Nanobody replacements against a DUF2188 domain

An aspartate sits partway along a helix of the DUF2188 domain-containing protein from Verrucomicrobiota, placing a negative charge among hydrophobic and polar neighbours. That helix, with nearby strands and loops, was the site for a nanobody (VHH). All structures and outcomes described here are model predictions, not experimental results.

Target sequence: MTTLIEIRPHRGGWQCYEGKGVAPYFIEADAKGSAIDYATNRMKGRTGEIRVYDAAGAIERTIAFDGCR

Starting nanobody: QVQLQESGGGLVQAGGSLRLSCAASGRTSSILIMGWFRQAPGKEREFVAAIRWLSGSTKYVDSVKGRFTISRDNSKNTVYLEMNSLKPEDTAVYYCGANVNFTPFNDRPENYDYWGQGTQVTVSS

Structure prediction before any mutation:
Amino acid sequence: MTTLIEIRPHRGGWQCYEGKGVAPYFIEADAKGSAIDYATNRMKGRTGEIRVYDAAGAIERTIAFDGCR
Amino acid sequence: QVQLQESGGGLVQAGGSLRLSCAASGRTSSILIMGWFRQAPGKEREFVAAIRWLSGSTKYVDSVKGRFTISRDNSKNTVYLEMNSLKPEDTAVYYCGANVNFTPFNDRPENYDYWGQGTQVTVSS
């Protein structure tokens, strides 16, 4: 099973999306860094990736996980 | 288990520069945040700077902004603190900390799970 977490800018903050029903939202001063750390912590022991998007909707960064982290 | 080893401290004249290093070993893949704190005699441990390992975002205490720079070298599992324009008030033992559990708060010592032994920085006038 592979897990995809998408991180997108939204209304001045950053929103994580993981399949249906999971969508934490970060609006503090380091919202992007917090979102990436949340997703990274959630990816512990899992296979998949985190995709970080820019304001234009393009992928800015992909962080891959092979289940060994 | 993460082990942290600071180096690079010493005695320097006011206005001088030093570069501190903190090398991480053990289960380093779990590290989310690396931070520098300092403690002067008779004072509590104070936040200096932090870097989120994956995003690279940084935070500094106001008194060091523009003078200190935190950076990382992922290939060496090492974080650095470049200290310029040093003042006698910067004299302290500097500690490296690592956080391995999610937190939005990177400037609180209670959120750091592992600590080094410290390295002394002394700035003479």

Residues are numbered sequentially along each chain, not by an antibody scheme. The nanobody met the target through its three binding loops, CDR1, CDR2 and CDR3. Every replacement was made in the nanobody, and each mutant was built from the running best and compared with it, beginning with the starting design.

1. Ser55Thr + Ser57Pro + Phe102His was predicted to bind far more weakly, and the mutant could not be placed reliably on the target. In CDR2, Ser55 had only grazed the target, while Ser57 had hydrogen-bonded to the target's Asp30 through a residue that proline would leave without a donor. In CDR3, Phe102 had rested against the target's Phe26, Ser34, Asp37, Tyr38 and Asn41, a broad surface that a smaller, more polar histidine might cover poorly. Any of these changes could have been responsible.

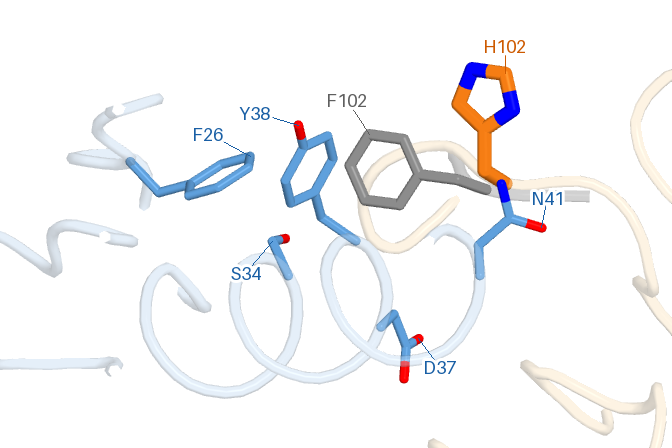
Phe102His laid onto the earlier design's pose near target Phe26, Ser34, Asp37, Tyr38 and Asn41, with the old side chain in gray, the new one in orange and target residues in blue. The close-ups each come from a single predicted structure, whose polar contacts are dashed; the text goes by what most predictions agree on, which may be fewer bonds.

2. With Ser29Gly + Val100Phe + Phe102Trp, computed binding went down sharply and no dependable pose emerged. Ser29 in CDR1 had merely brushed the target's Arg69, and Val100 in CDR3 had made a backbone hydrogen bond to the target's Lys44. Larger side chains at both 100 and 102 may have crowded CDR3 against the target, although their effects could not be separated.

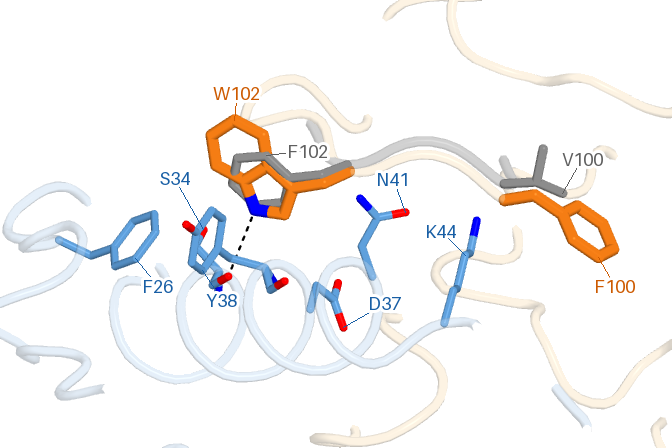
Phe102Trp and Val100Phe with target Phe26, Ser34, Asp37, Tyr38, Asn41 and Lys44.

3. Leu54Pro was predicted to weaken binding greatly, leaving the arrangement of the complex uncertain. Leu54 in CDR2 had leaned on the target's Thr40 and formed a backbone hydrogen bond to its Arg61. Proline has no amide hydrogen and restricts the backbone, so it probably disturbed the loop shape that supported these contacts.

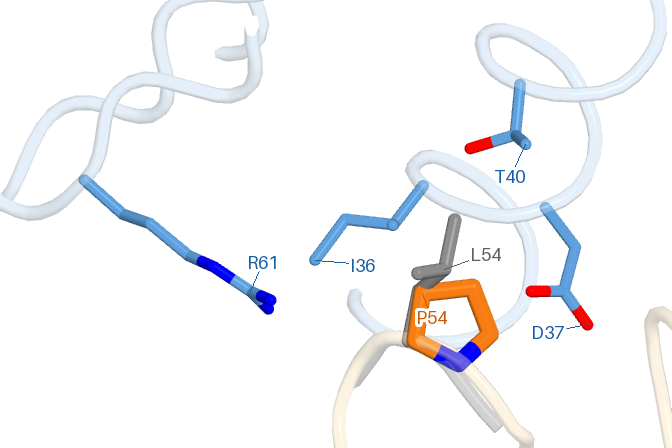
Leu54Pro laid onto the earlier design's pose, with target Ile36, Asp37, Thr40 and Arg61.

4. For Arg52Gly, predicted affinity was far lower, with no trustworthy placement on the target. Arg52 in CDR2 had formed salt bridges with the target's Asp30 and Asp37 and lain against Gly33 and Asp37. Glycine removed both the positive charge and the long side chain that delivered it. Because this replacement stood alone, it was direct evidence that the predicted interface depended on Arg52.

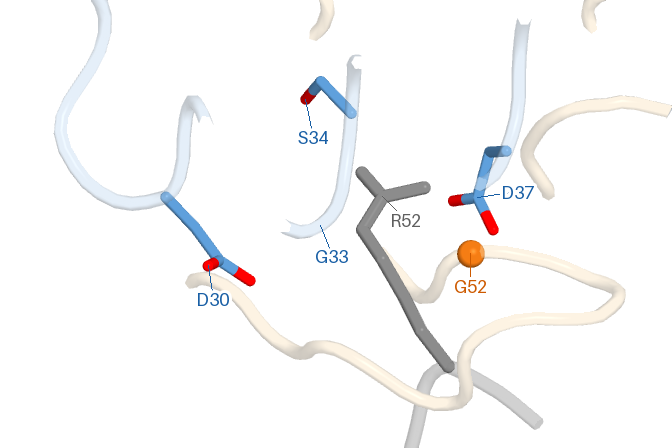
Arg52Gly with target Asp30, Gly33, Ser34 and Asp37.

5. Val100Thr + Phe102Tyr + Pro104Ser sent computed binding steeply down, and no reliable pose was found. Each of these CDR3 replacements added a hydroxyl group. Tyrosine kept the ring at 102, but its hydroxyl may have fitted badly near the target's Phe26 and Tyr38. Pro104 had hardly reached the target's Ser34, yet it may have stiffened the loop. Neither explanation was tested alone.

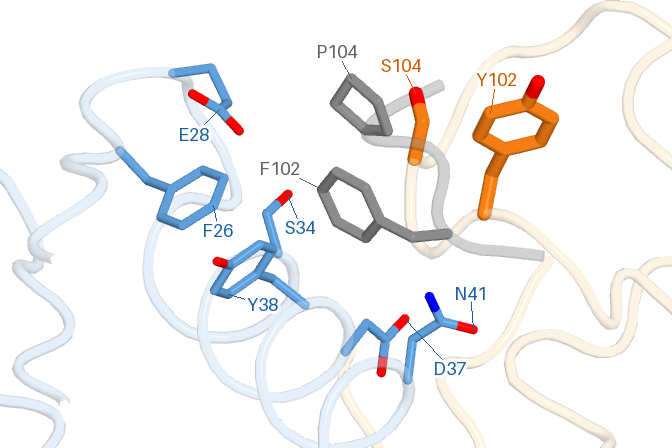
Phe102Tyr and Pro104Ser laid onto the earlier design's pose, with target Phe26, Glu28, Ser34, Asp37, Tyr38 and Asn41.

6. Ser29Tyr + Leu54Ile + Asn106Phe was predicted to strengthen binding. Tyr29 lay against the target's Arg69, which serine had only skimmed, and aromatic rings often pair well with arginine. Ile54 kept the contact with the target's Thr40 and the backbone hydrogen bond to Arg61, and also reached Ile36. Phe106 in CDR3, like the asparagine before it, had no persistent partner, while the binder's Arg52 gained contact with the target's Ser34. Broader packing plausibly helped, but no single replacement could take the credit. This mutant became the running best.

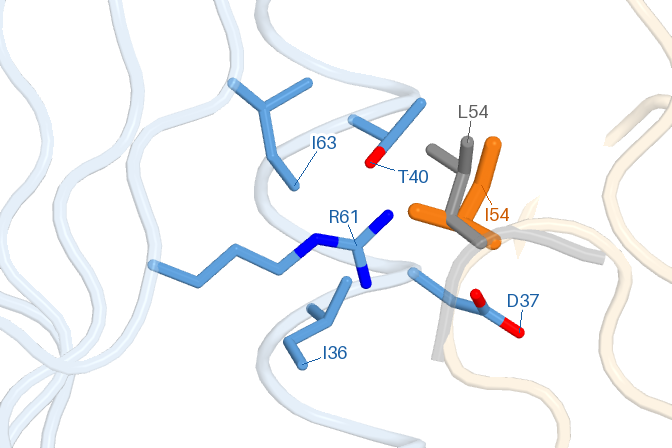
Leu54Ile with target Ile36, Asp37, Thr40, Arg61 and Ile63.

7. Ser30Asp left predicted affinity essentially unchanged. This CDR1 position only grazed the target's Lys44 before and after, so the added negative charge found no salt bridge. The binder's Arg52 lost its packing against the target's Asp37 without an evident cost. Placing opposite charges near each other was not enough, and the replacement was not kept.

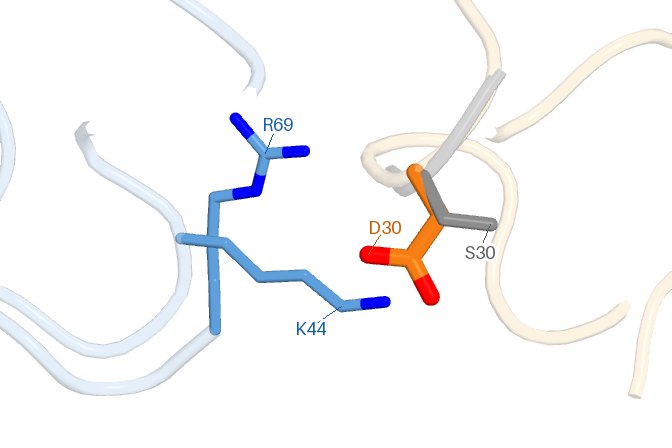
Ser30Asp with target Lys44 and Arg69.

8. The Trp53Leu mutant was predicted to bind more tightly. Neither side chain at this CDR2 position made lasting contact with the target, and the neighbouring Arg52 lost its packing against the target's Ser34. The contacts therefore did not explain the gain. A smaller residue may have let the loop settle more comfortably. Leu53 was carried forward in the new running best.

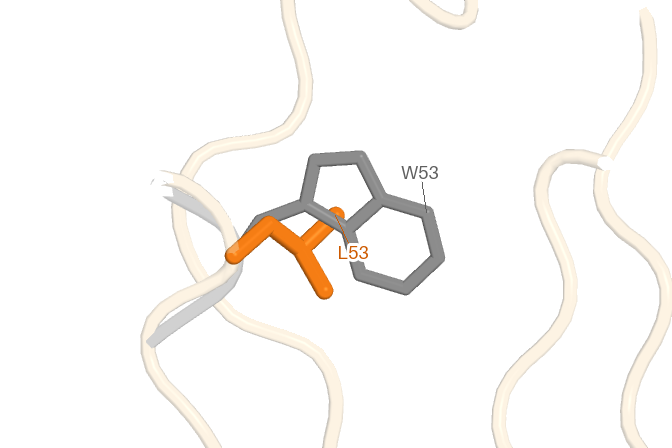
Trp53Leu, with no target residue close enough to be drawn.

9. Predicted affinity was much lower for Leu32Pro + Ser55Val + Phe102Glu, whose position on the target was unresolved. Leu32 in CDR1 had covered the target's Asp37, Thr40 and Asn41, and proline could have bent that loop. Glutamate at 102 exchanged an aromatic ring for a negative charge that would be expected to repel the target's Asp37. Valine also added bulk at 55, so the loss had several possible causes.

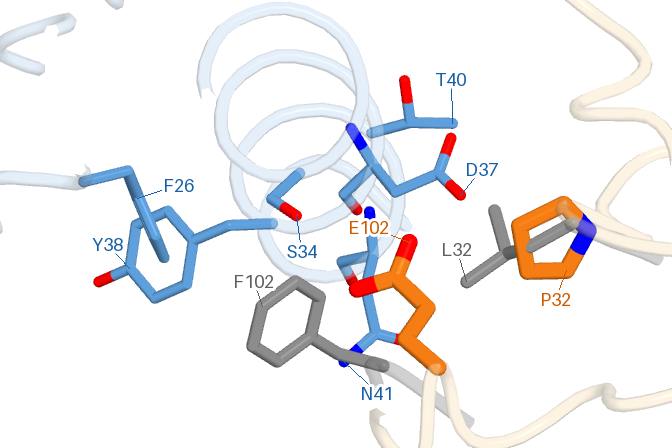
Phe102Glu and Leu32Pro laid onto the earlier design's pose, with target Phe26, Ser34, Asp37, Tyr38, Thr40 and Asn41.

10. With Ile33Lys, computed binding went up. Lysine at this CDR1 position made only glancing contact with the target's Asp37, as isoleucine had, and formed no salt bridge. Elsewhere, the binder's Phe106 came to rest against the target's Asp30. That contact, or a longer-range attraction between lysine and the acidic site, may account for the gain. The mutant became the running best.

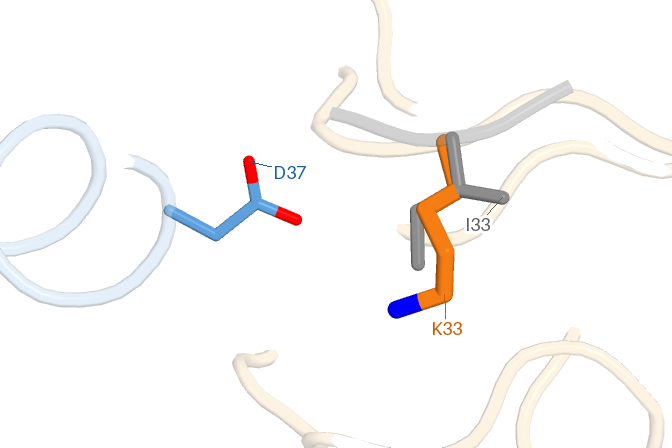
Ile33Lys with target Asp37.

11. Arg52Phe + Ser55Gly + Phe106Tyr was predicted to weaken binding severely, and it yielded no credible pose. In the running best, Arg52 paired with the target's Asp30 and Asp37 and hydrogen-bonded to Ser34, none of which a phenylalanine side chain could do. Ser55 by then sat against the target's Ile36, and Phe106 against Asp30. Losing arginine was a likely cause given mutant 4, but the other replacements could also have contributed.

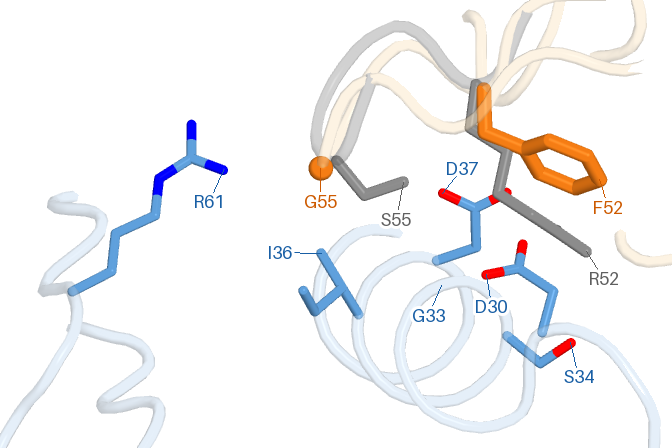
Arg52Phe and Ser55Gly laid onto the earlier design's pose, with target Asp30, Gly33, Ser34, Ile36, Asp37 and Arg61.

12. Ser30Thr + Ser55Gly + Phe106Tyr was predicted to bind much more weakly, again without a dependable placement. In the running best, Ser30 made a backbone hydrogen bond to the target's Lys44, which a branched threonine might have disturbed. Glycine at 55 removed the side chain beside the target's Ile36, and tyrosine at 106 added a hydroxyl to the ring near Asp30. Arg52 was still present, so it was not sufficient by itself to hold the predicted interface.

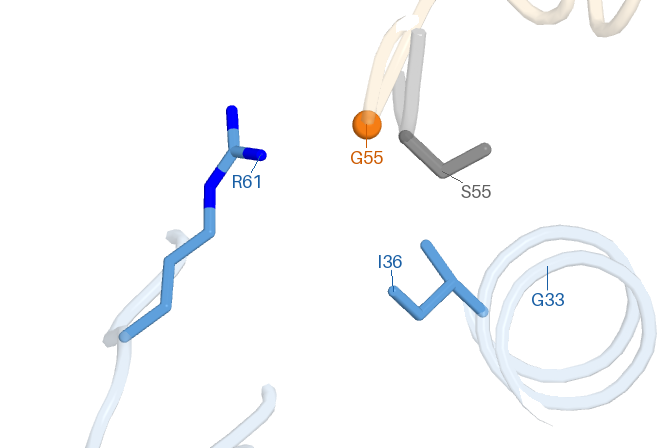
Ser55Gly with target Gly33, Ile36 and Arg61.

13. Ile54Gln made no appreciable difference to computed binding. Glutamine kept the contact with the target's Ile36 and the backbone hydrogen bond to Arg61. It gave up Thr40, but reached Ile63 and added a further hydrogen bond to Arg61. These gains and losses apparently balanced, showing that the position could accept a polar side chain. The running best kept Ile54.

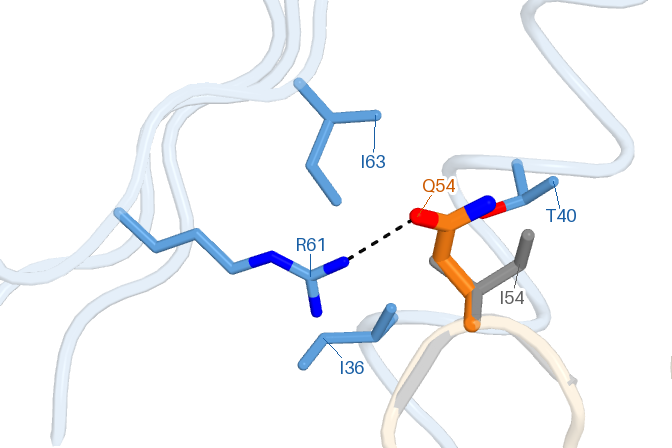
Ile54Gln with target Ile36, Thr40, Arg61 and Ile63.

14. Computed binding fell a long way with Arg52Phe + Ile54Gly + Ser55Arg, and the pose became uncertain. The mutant lacked both the arginine that had bridged the target's aspartates and the isoleucine that had covered its Ile36 and Thr40. An arginine at 55 evidently did not compensate. It would have been bulky beside the target's Ile36 and close to the like charge of Arg61, though its own effect was not isolated.

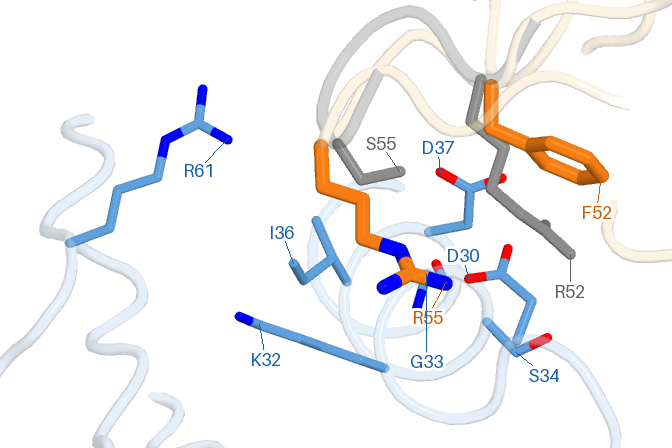
Arg52Phe and Ser55Arg laid onto the earlier design's pose, with target Asp30, Lys32, Gly33, Ser34, Ile36, Asp37 and Arg61.

15. Val100Asp was predicted to weaken binding. The backbone hydrogen bond to the target's Lys44 survived, but aspartate formed no salt bridge with that lysine. The unchanged contacts did not explain the loss. One possibility was that the carboxylate gave up surrounding water without gaining a partner. Val100 stayed.

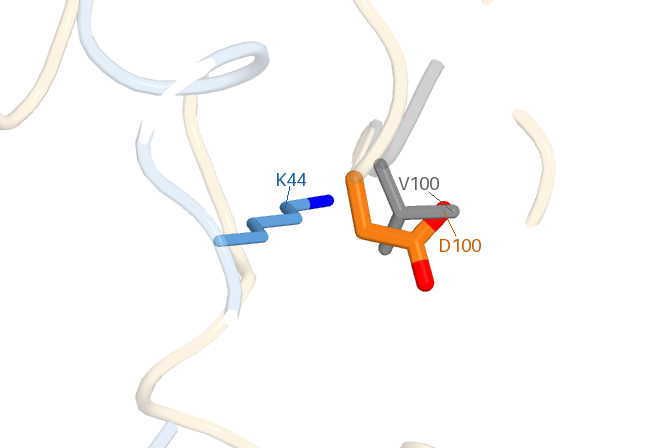
Val100Asp with target Lys44.

16. For Leu32Phe, predicted affinity was lower. The ring kept leucine's contacts with the target's Thr40 and Asn41 and extended to Asp37, but other parts of the interface loosened. The binder's Ser30 lost its backbone hydrogen bond to the target's Lys44, Arg52 no longer lay against Asp37, and Ser55 lost its packing against Ile36. The larger side chain probably nudged the nanobody out of its close fit, and Leu32 was retained.

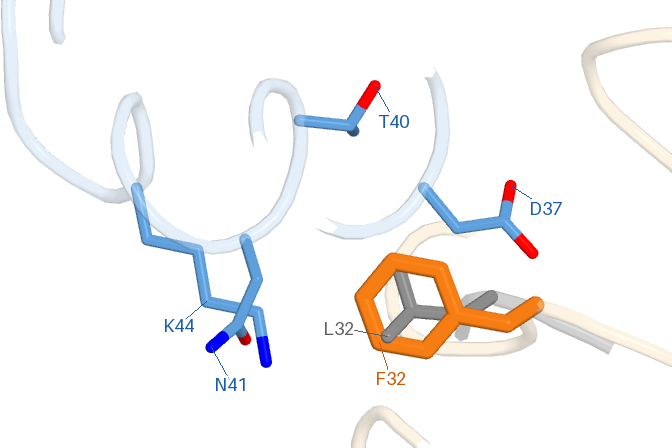
Leu32Phe with target Asp37, Thr40, Asn41 and Lys44.

17. The Ile54Phe mutant was predicted to bind more weakly. Phenylalanine held on to the target's Thr40 and the backbone hydrogen bond to Arg61, but lost Ile36, which both isoleucine and glutamine had reached. The binder's Phe106 also lost contact with the target's Asp30. A new salt bridge between the binder's Lys33 and the target's Asp37 did not make up the difference, suggesting that fit mattered more here than an extra charge pair. Ile54 remained.

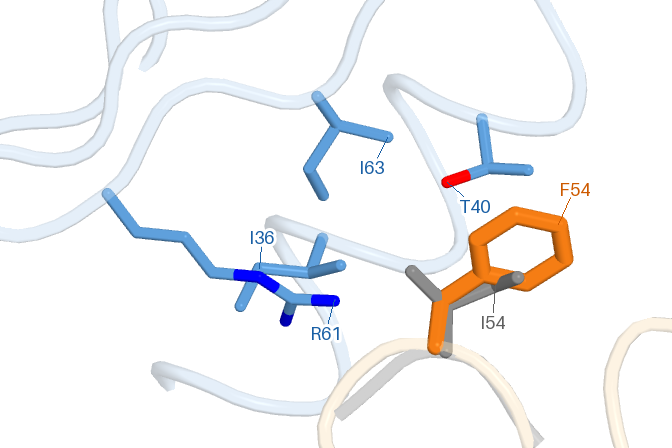
Ile54Phe with target Ile36, Thr40, Arg61 and Ile63.

18. Arg52Ser lowered predicted affinity drastically, and no convincing pose remained. Serine can form hydrogen bonds, but it is short and uncharged, so it could not reproduce arginine's salt bridges with the target's Asp30 and Asp37. Together with mutant 4, this suggested that the position needed reach and positive charge, and that polarity alone would not do. The replacement was discarded.

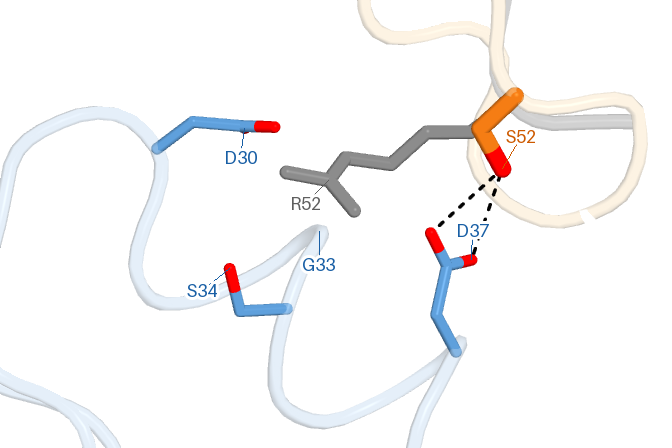
Arg52Ser with target Asp30, Gly33, Ser34 and Asp37.

The best design overall was mutant 10, which carried Ser29Tyr + Ile33Lys + Trp53Leu + Leu54Ile + Asn106Phe. It was predicted to bind far more tightly than the starting nanobody, and its interface was modelled with confidence.

Final nanobody: QVQLQESGGGLVQAGGSLRLSCAASGRTYSILKMGWFRQAPGKEREFVAAIRLISGSTKYVDSVKGRFTISRDNSKNTVYLEMNSLKPEDTAVYYCGANVNFTPFFDRPENYDYWGQGTQVTVSS

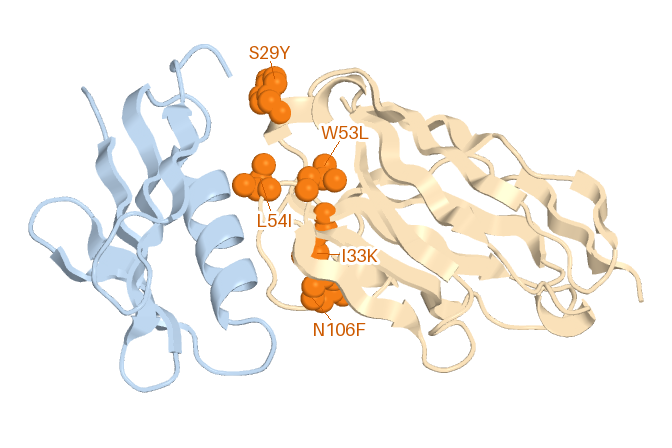
The whole final complex, with the target in pale blue, the binder in pale orange and the side chains that differ from the start as orange spheres.

The predictions favored a binder that met the target's Asp30 and Asp37 with a long, positively charged side chain. Arg52 filled this role, with Ser57 also hydrogen-bonding to the target's Asp30. They also favored keeping Phe102 across the target's Phe26, Ser34, Asp37, Tyr38 and Asn41. Every mutant that altered it fared much worse, although it was never replaced alone.

Along the helix, moderate size was preferred. Leucine at binder position 32 suited the target's Thr40 and Asn41. At 54, isoleucine and glutamine did about equally well, each reaching the target's Ile36 and keeping the backbone hydrogen bond to Arg61. The target's Lys44 was held through the backbone at binder positions 30 and 100. Leu53 and Lys33 each raised predicted affinity with little or no direct contact, while Tyr29 against the target's Arg69 and Phe106 against its Asp30 belonged to a favorable combination.

The predictions argued against removing Arg52, placing proline at 54, or enlarging 32 or 54 to phenylalanine. They gave no reward for aspartate near the target's Lys44, which was neutral at binder position 30 and harmful at 100.